The target was ribosome-binding factor A from the Patescibacteria group, a member of a protein family that helps the small ribosomal subunit mature.

Target sequence: MFSRIDRLNELLKREIGEILLKEEDFDRDILVTITEVDVSGDLSEAKVFVSVMPANRRQEIMRSLNSDIYEIQKMLDRKLNIKKVPKIIFYEEKRVEEAGRIEELISKIHKDDS

Starting nanobody sequence: QVQLVESGGGSVQAGGSLRLSCAASGVTSGIKRMGWFRQAPGKQREFVAAIYLKRDSIYYADSVKGRFTITRDNAKNTMYLQMDSLKPEDTAVYYCNAKQGLPGEPIQEYWGQGTQVTVSS

Folding the sequences together gives this model.
């Protein structure tokens, strides 16, 4: 049985992802993905985990998102039209480094086969 | 690459008005967002207002909505903040901010040095 928190996590993940895609105008070679949303038990805050590819653009993109946090929150508030929208906070996706390491290893294998 | 210079700060009595200016110079192409932030003594810097240049989308902090108006003059690369019905709580250093994103280059954020606004009772 899916909890109210689980449904809110999925709603926020989808809606924040759409806002970032439409409004943040990143370079076309940058992929920004919301990988997980973790709403607090009291529903007051939401941790939004962000994956950025390529990895060398990650810090700048995270800074850009945080500098826009108030505007993104206002867009989300308007889009959701619910009584109380959790205050969002952006975090780096911790598993991105592990995925990047796997891709680096895979790339070395393909280079050797070529 | 971008220089931002604020002006128009000063002292006024409560209920008064001030107009801040932020002139952008240098390599100003690719500016996506310009905004105002403020910092009162002993407090963290807080968002005041911003304009996103692509769609002319304007956002205000709730504490200033209806009293402050952000505008821009593209020909002069200058942003303005008209502050009406000023309250003592608006006393702060006001900072201009710009975010620049040229294709294929890292996003850069620039700050001015700030201008003092003091509102007395």
């Amino acid at each position: 049985m899916f909890s109210r928190i689980d449904r809110l996590n999925e709603l926020l993940k989808r809606e924040i992802g759409e806002i970032l895609l439409k409004e943040e105008d990143f370079d076309r070679d940058i992929l920004v993905t919301i990988t997980e949303v973790d709403v607090s038990g009291d529903l007051s805050e939401a941790k939004v985990f962000v994956s950025v590819m390529p990895a060398n653009r990650r810090q700048e993109i995270m800074r850009s998102l945080n500098s826009d946090i108030y505007e993104i929150q206002k867009m989300l508030d308007r889009k959701l039209n619910i009584k109380k929208v959790p205050k969002i906070i952006f975090y780096e996706e911790k598993r991105v480094e592990e995925a990047g390491r796997i891709e680096e290893l895979i790339s070395k294998i393909h280079k050797d086969d070529s | 690459q971008v220089q931002l210079v604020e002006s128009g700060g000063g002292s006024v009595q409560a209920g008064g008005s001030l107009r801040l200016s932020c002139a952008a110079s240098g390599v100003t192409s690719g500016i996506k967002r310009m905004g105002w932030f403020r910092q009162a003594p002993g407090k963290q810097r807080e968002f005041v207002a911003a304009i996103y240049l692509k769609r002319d989308s304007i956002y205000y902090a709730d504490s200033v909505k209806g009293r402050f108006t952000i505008t821009r003059d593209n020909a002069k690369n200058t942003m303005y903040l008209q502050m009406d019905s000023l309250k003592p709580e608006d006393t702060a250093v006001y900072y201009c901010n710009a975010k620049q994103g040229l294709p294929g280059e890292p996003i850069q954020e620039y700050w001015g040095q700030g201008t003092q606004v003091t509102v007395s009772s």

Residues are numbered sequentially along each chain, without an antibody numbering scheme. The site on the target combined an acid-rich stretch, running from helical K22 and E23 into loop residues E24, D25 and D27, with a helical surface extending from E60 to R78. That surface offered the acids D68 and E71, the small polar S64 and S67, the greasier Y70 and M75, and basic residues such as K74. All structures and binding changes described here came from computer prediction rather than laboratory measurement.

The first design introduced K32Y/E105G into the nanobody. In CDR1, K32 had hydrogen-bonded to the backbone of target D25, while the backbone of E105 in CDR3 had bonded to target R57. The pair ranked about the same as the start and was not kept. Y32 rested against D25, and G105 preserved the bond to R57, which needed no side chain.

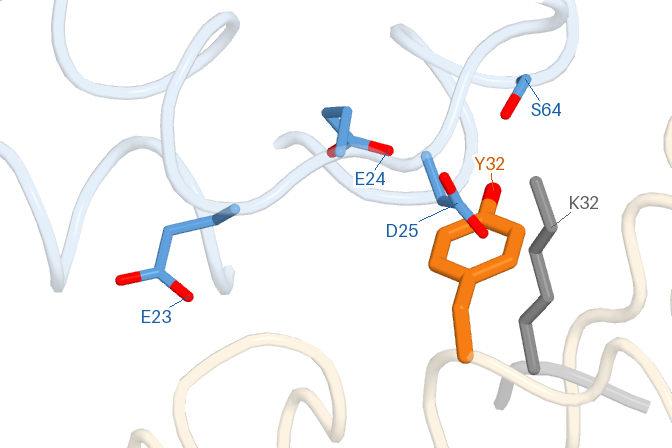
K32Y is shown near target E23, E24, D25 and S64, with the old side chain gray, the new one orange and target residues blue, as in all the close-ups. These views use one predicted model apiece and draw its polar contacts as dashes; only those that persist from model to model count as bonds in the text.

P106D/I107Y changed neighbors in CDR3. P106 had only grazed target R57 and E60, whereas I107 had leaned on target F26 and S64 and made a backbone hydrogen bond to E60. This design ranked far worse, with no reliable binding pose. Losing proline's rigidity, placing an acid near E60 or enlarging residue 107 could each have been responsible.

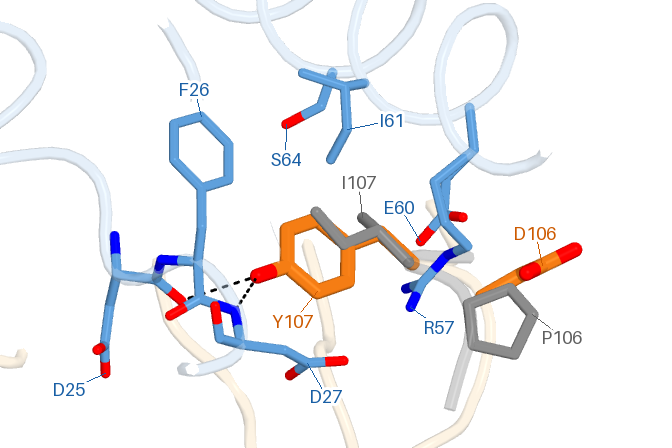
P106D/I107Y is shown with target F26, R57, E60 and S64 among the surrounding residues.

E109P replaced a CDR3 glutamate that had scarcely reached target S67. The mutation was predicted to impair binding severely, and the nanobody could not be placed with confidence. So faint a contact does not explain the loss, but proline restricts the backbone and lacks an amide hydrogen, so it may have distorted the loop.

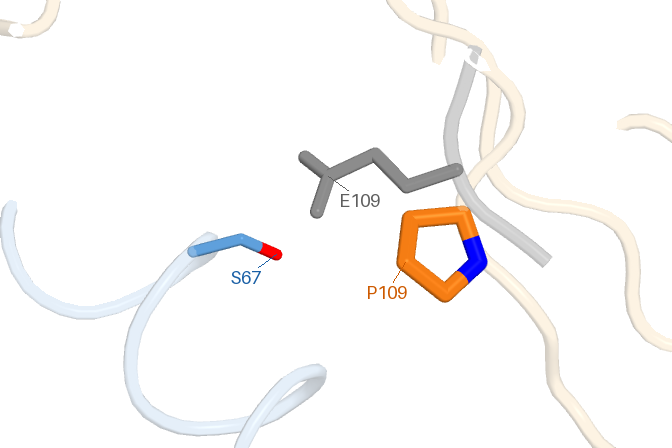
E109P is shown beside target S67.

I107Y/E109K again altered the isoleucine lying against target F26 and S64, along with the glutamate near S67. The modelled interface deteriorated sharply, leaving no dependable pose. Both designs containing Y107 had now fared badly, which cast suspicion on tyrosine there, although each had carried another mutation.

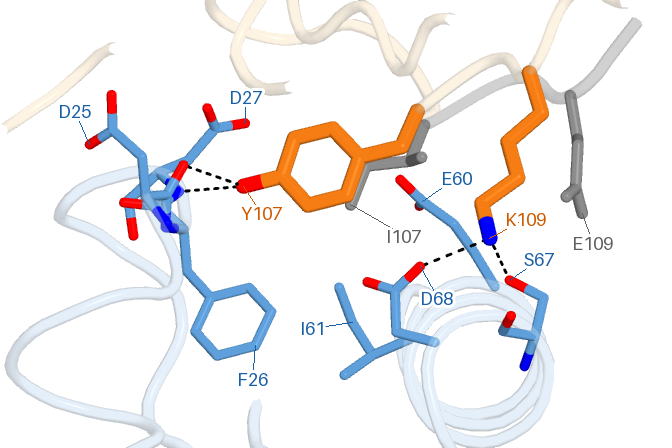
I107Y/E109K is shown with target residues including F26, E60, S67 and D68.

R33I exchanged a CDR1 arginine that had formed salt bridges with target D68 and E71 and a hydrogen bond to the backbone of S67. It ranked far worse, and no convincing complex emerged. Isoleucine can neither pair with an acid nor donate a side-chain hydrogen bond, so it probably left this polar patch without a partner.

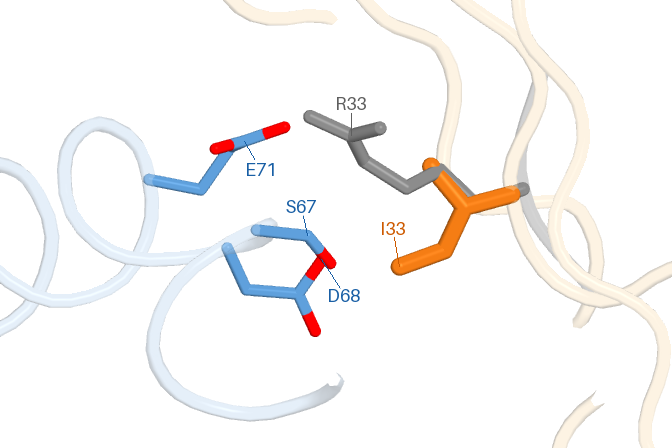
R33I is shown laid onto the earlier design's pose, beside target S67, D68 and E71.

Next came Y52W/G101K. Y52 in CDR2 had touched and hydrogen-bonded to target D68 and E71, while G101 in CDR3 had made no lasting contact. The combination was predicted to improve binding and became the best design so far. W52 still bonded to E71, and its larger ring spread across E23, D68, E71 and M75. K101 gained a salt bridge to target D27, though it also approached the like-charged R57. Broader coverage and the new charge pair may both have helped, outweighing the hydrogen bonds lost at nanobody K32 and E105.

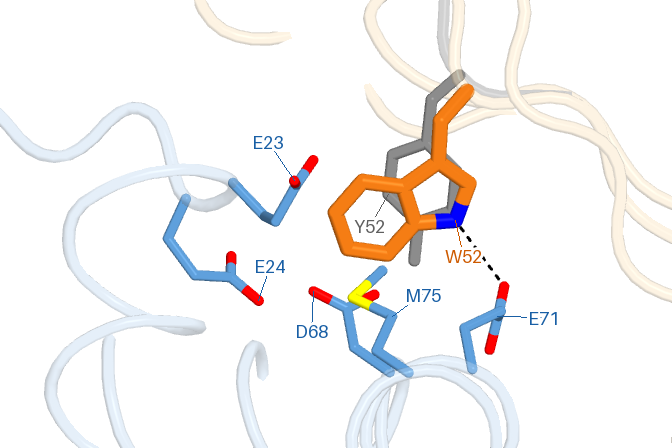
Y52W is shown among target E23, E24, D68, E71 and M75.

On that background, I107F/E109L revisited CDR3, where I107 sat against target F26 and E60, its backbone bonded to the latter, and E109 just brushed S67. The modelled interface improved, and both mutations were carried forward. F107 settled against target S64 and L109 against S67, while framework F37 picked up contact with target Y70. Small serines plausibly left room for bulky hydrophobic neighbors, and removing a glutamate may have suited this acidic site. The gain could not be assigned to either mutation alone.

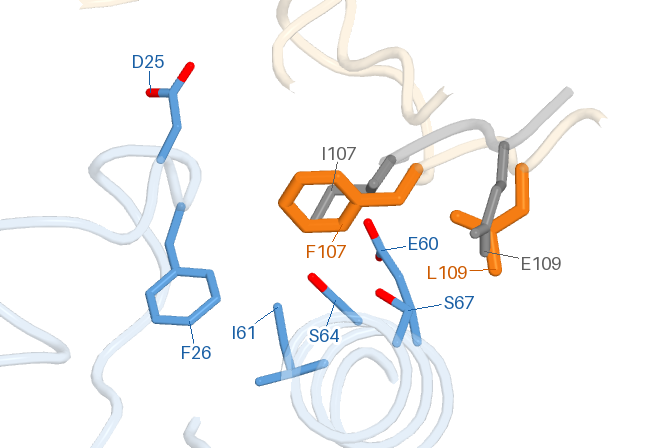
I107F/E109L is shown with target F26, E60, S64 and S67 among the nearby residues.

R33Y/R55K changed the arginine paired with target D68 and E71, and a CDR2 arginine that bridged to target E23 while lying near the like-charged K22. The design ranked far below the best so far and yielded no trustworthy pose. Since K55 conserved its charge, the loss of charge at 33 was the likelier cause, in line with R33I.

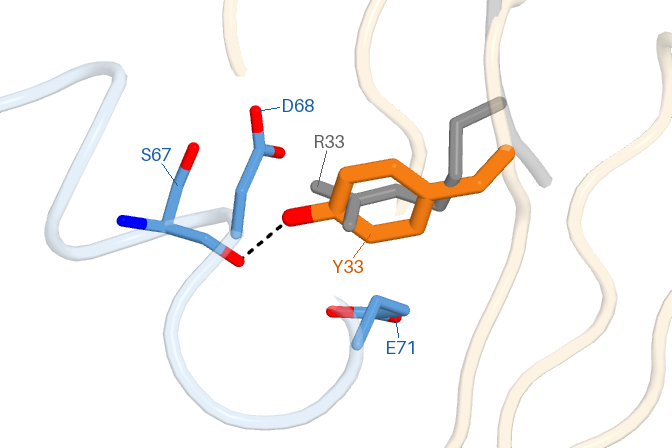
R33Y is shown beside target S67, D68 and E71.

P106Q replaced the CDR3 proline, which by now rested on target E60. The ranking was essentially unchanged, so proline stayed. Glutamine made the same contact, and nanobody K99 gained a salt bridge to target E24 without evident benefit. Proline's rigidity therefore seemed dispensable in this background.

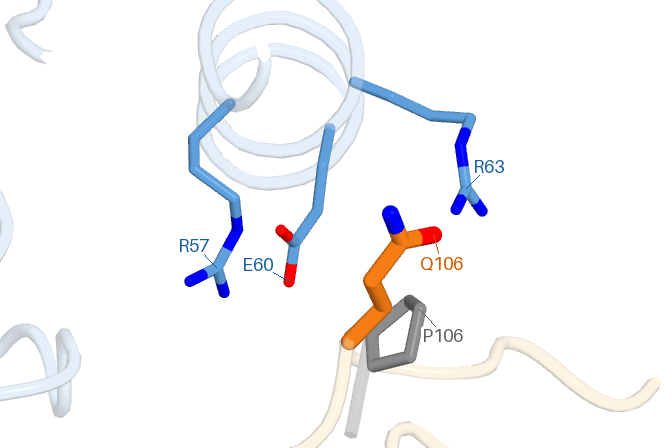
P106Q is shown near target R57, E60 and R63.

R33K substituted lysine for the arginine engaging target S67, D68 and E71. It was predicted to boost binding and became the best design so far. K33 retained the salt bridges and the hydrogen bond to the S67 backbone, and also nestled against E71. Elsewhere, the backbone of framework Y60 gained a hydrogen bond to target K74. The slimmer lysine may have fitted more closely while still supplying the positive charge.

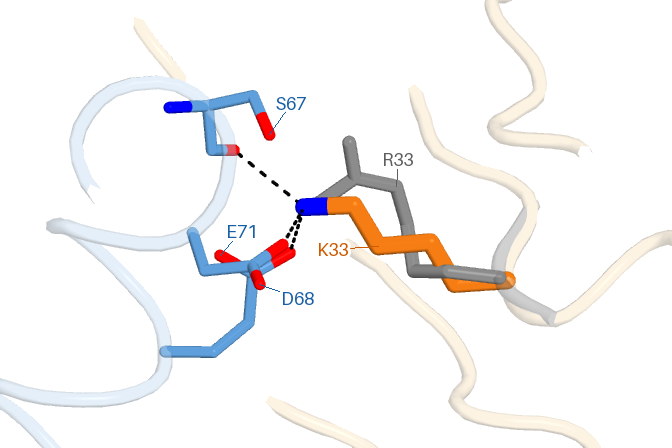
R33K is shown with target S67, D68 and E71.

A50N enlarged a CDR2 alanine that lay against target E71. The modelled interface deteriorated greatly. N50 kept that contact and even hydrogen-bonded to E71, although the bond from nanobody Y60 to target K74 disappeared. These contacts do not readily explain so large a drop. Asparagine may have crowded a spot already shared with nanobody K33 and W52, a reminder that an added hydrogen bond need not be a net gain.

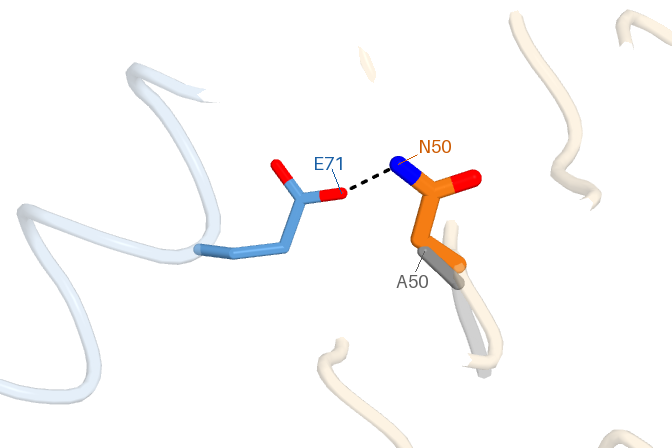
A50N is shown next to target E71.

K33S/R55L replaced the lysine paired with target D68 and E71 and the arginine paired with target E23. Binding was predicted to diminish drastically, and no pose was credible. Neither replacement could form a salt bridge, which probably cost the nanobody its hold on these acids, though the share due to R55L was unknown.

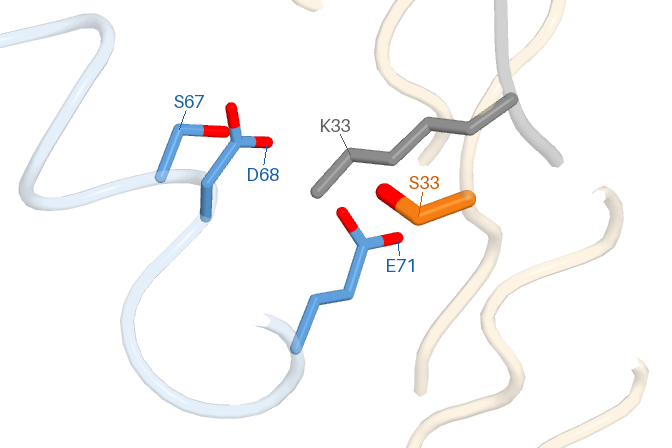
K33S is shown facing target S67, D68 and E71.

W52T exchanged the CDR2 tryptophan that covered target E23, D68, E71 and M75 and hydrogen-bonded to E71. This design ranked much worse. Threonine made no consistent contact with the target, and nanobody A50 lost touch with E71 as well. The position apparently needed a side chain large enough to reach across to the target.

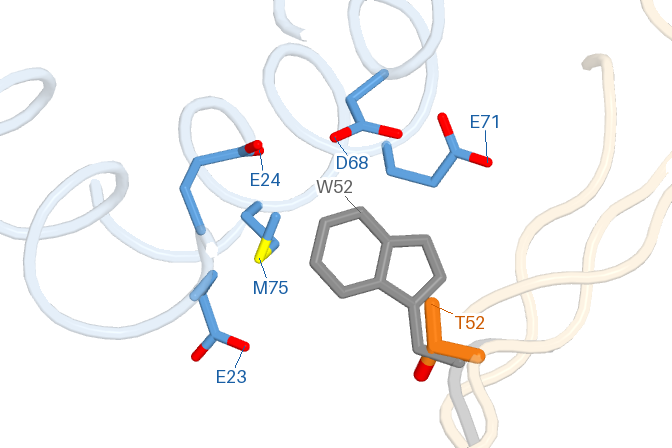
W52T is shown with target E23, E24, D68, E71 and M75.

K32Y was then tried alone, at a stage when K32 formed a salt bridge with target D25. It was predicted to impair binding heavily. Y32 only skimmed target E24, S64 and D68, and CDR3 contacts shifted, with F107 reaching D25 and L109 leaving S67. The same mutation had been tolerated alongside E105G in the starting nanobody, where K32 had bonded only to the target backbone. Its cost thus seemed to depend on context, perhaps because there was now a salt bridge to lose.

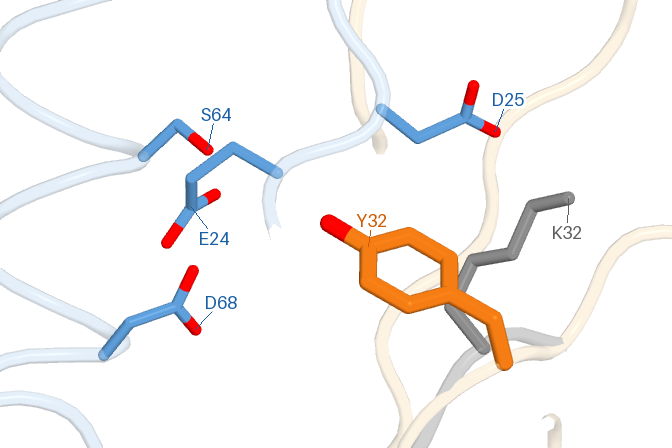
K32Y is shown among target E24, D25, S64 and D68.

K33Y/I58V altered the lysine at target S67, D68 and E71, together with a CDR2 isoleucine whose backbone bonded to target R78. The pair ranked far worse and gave no well-defined complex. Valine could in principle have kept a backbone bond, so the uncharged residue at 33 was again the main suspect.

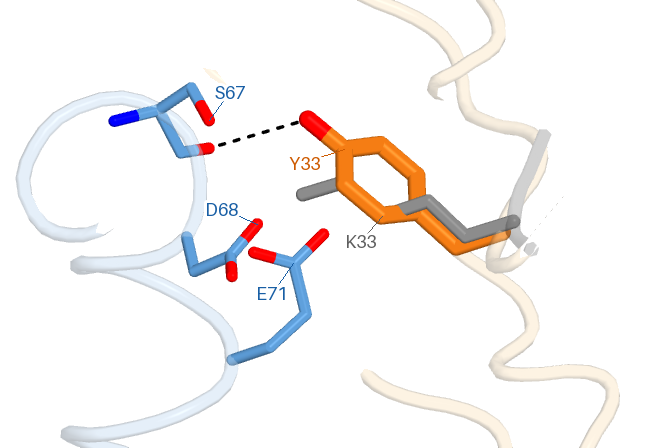
K33Y is shown near target S67, D68 and E71.

K33Q changed only the lysine that bridged to target D68 and E71 and bonded to the S67 backbone. The modelled interface deteriorated steeply. Glutamine managed a hydrogen bond to D68 but lost the other interactions. Because it is fairly long and polar yet neutral, this was the clearest sign that the charge itself mattered.

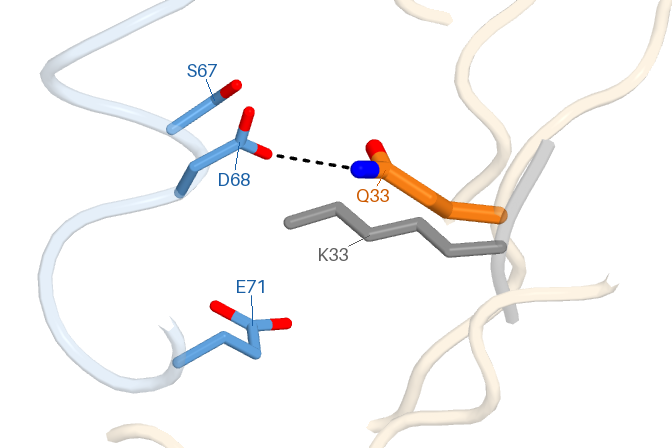
K33Q is shown beside target S67, D68 and E71.

K101L/F107H replaced the CDR3 lysine paired with target D27 and the phenylalanine now lying along target E60, R63 and S64. Predicted binding held about steady, and the mutations were not adopted. L101 touched target D25, while H107 contacted F26, I61 and S64, hydrogen-bonding to S64 and, through its backbone, to E60. These contacts, and a new salt bridge from nanobody K32 to target E24, may have offset the lost charge pair. The bond from nanobody Y60 to target K74 vanished here too, so its loss alone was unlikely to explain earlier declines.

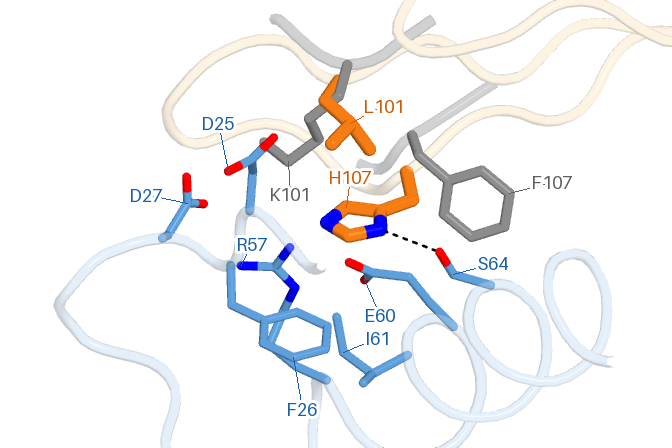
K101L/F107H is shown with target residues including D25, F26, D27, E60 and S64.

W52R put arginine in place of the tryptophan spanning target E23, D68, E71 and M75. The design ranked about level with the best so far, and tryptophan was retained. R52 formed salt bridges with E23, E24, D68 and E71 and still lay against E71 and M75, while nanobody K32 lost its bridge to D25. Arginine apparently had the reach that threonine lacked, but its charge pairs brought no net gain, perhaps because burying charges carries a cost.

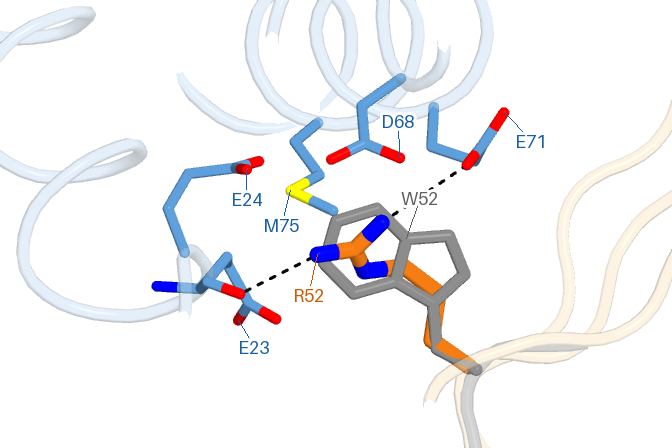
W52R is shown among target E23, E24, D68, E71 and M75.

The best design overall carried R33K/Y52W/G101K/I107F/E109L. It ranked far better than the start, and its interface was predicted with confidence.

Final nanobody sequence: QVQLVESGGGSVQAGGSLRLSCAASGVTSGIKKMGWFRQAPGKQREFVAAIWLKRDSIYYADSVKGRFTITRDNAKNTMYLQMDSLKPEDTAVYYCNAKQKLPGEPFQLYWGQGTQVTVSS

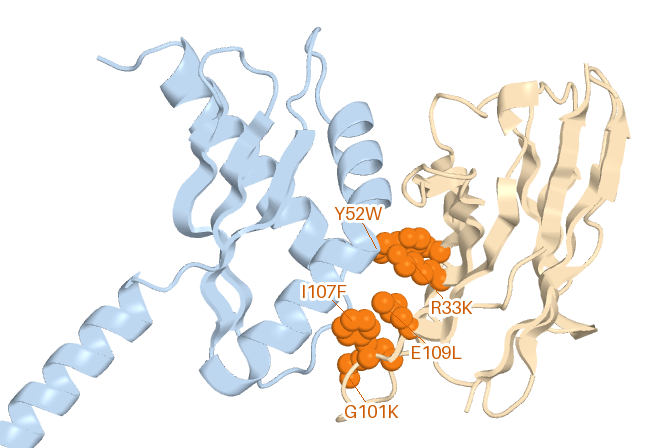
The whole final complex is shown with the target pale blue, the nanobody pale orange and the side chains that differ from the start as orange spheres.

For this target, the predictions favor a binder that meets the acids with well-placed positive charges. The strongest preference was at nanobody position 33, facing target D68 and E71, where lysine ranked above arginine and every design with a neutral residue ranked far worse. Lysine was also favored at 32, opposite target D25, in the improved background. Nanobody R55, K99 and K101 paired with target E23, D68 and D27 respectively, although none was mutated in isolation and K101 appeared replaceable alongside F107H.

Around those charges, the predictions favor a large side chain at 52, tryptophan or arginine, to reach target E71 and M75, with a small alanine at 50. In CDR3, they favor phenylalanine at 107 together with leucine at 109, against target S64 and S67, while position 106 accepted proline or glutamine. Nanobody F37 and F47 against target Y70, Y59 along the helix from E71 to R78, and D62 paired with K74 rounded out the modelled interface but were never varied. The changes to avoid, on these predictions, are removing the charge at 33, shrinking 52, and placing asparagine at 50 or proline at 109, with caution also warranted for tyrosine at 32 or 107.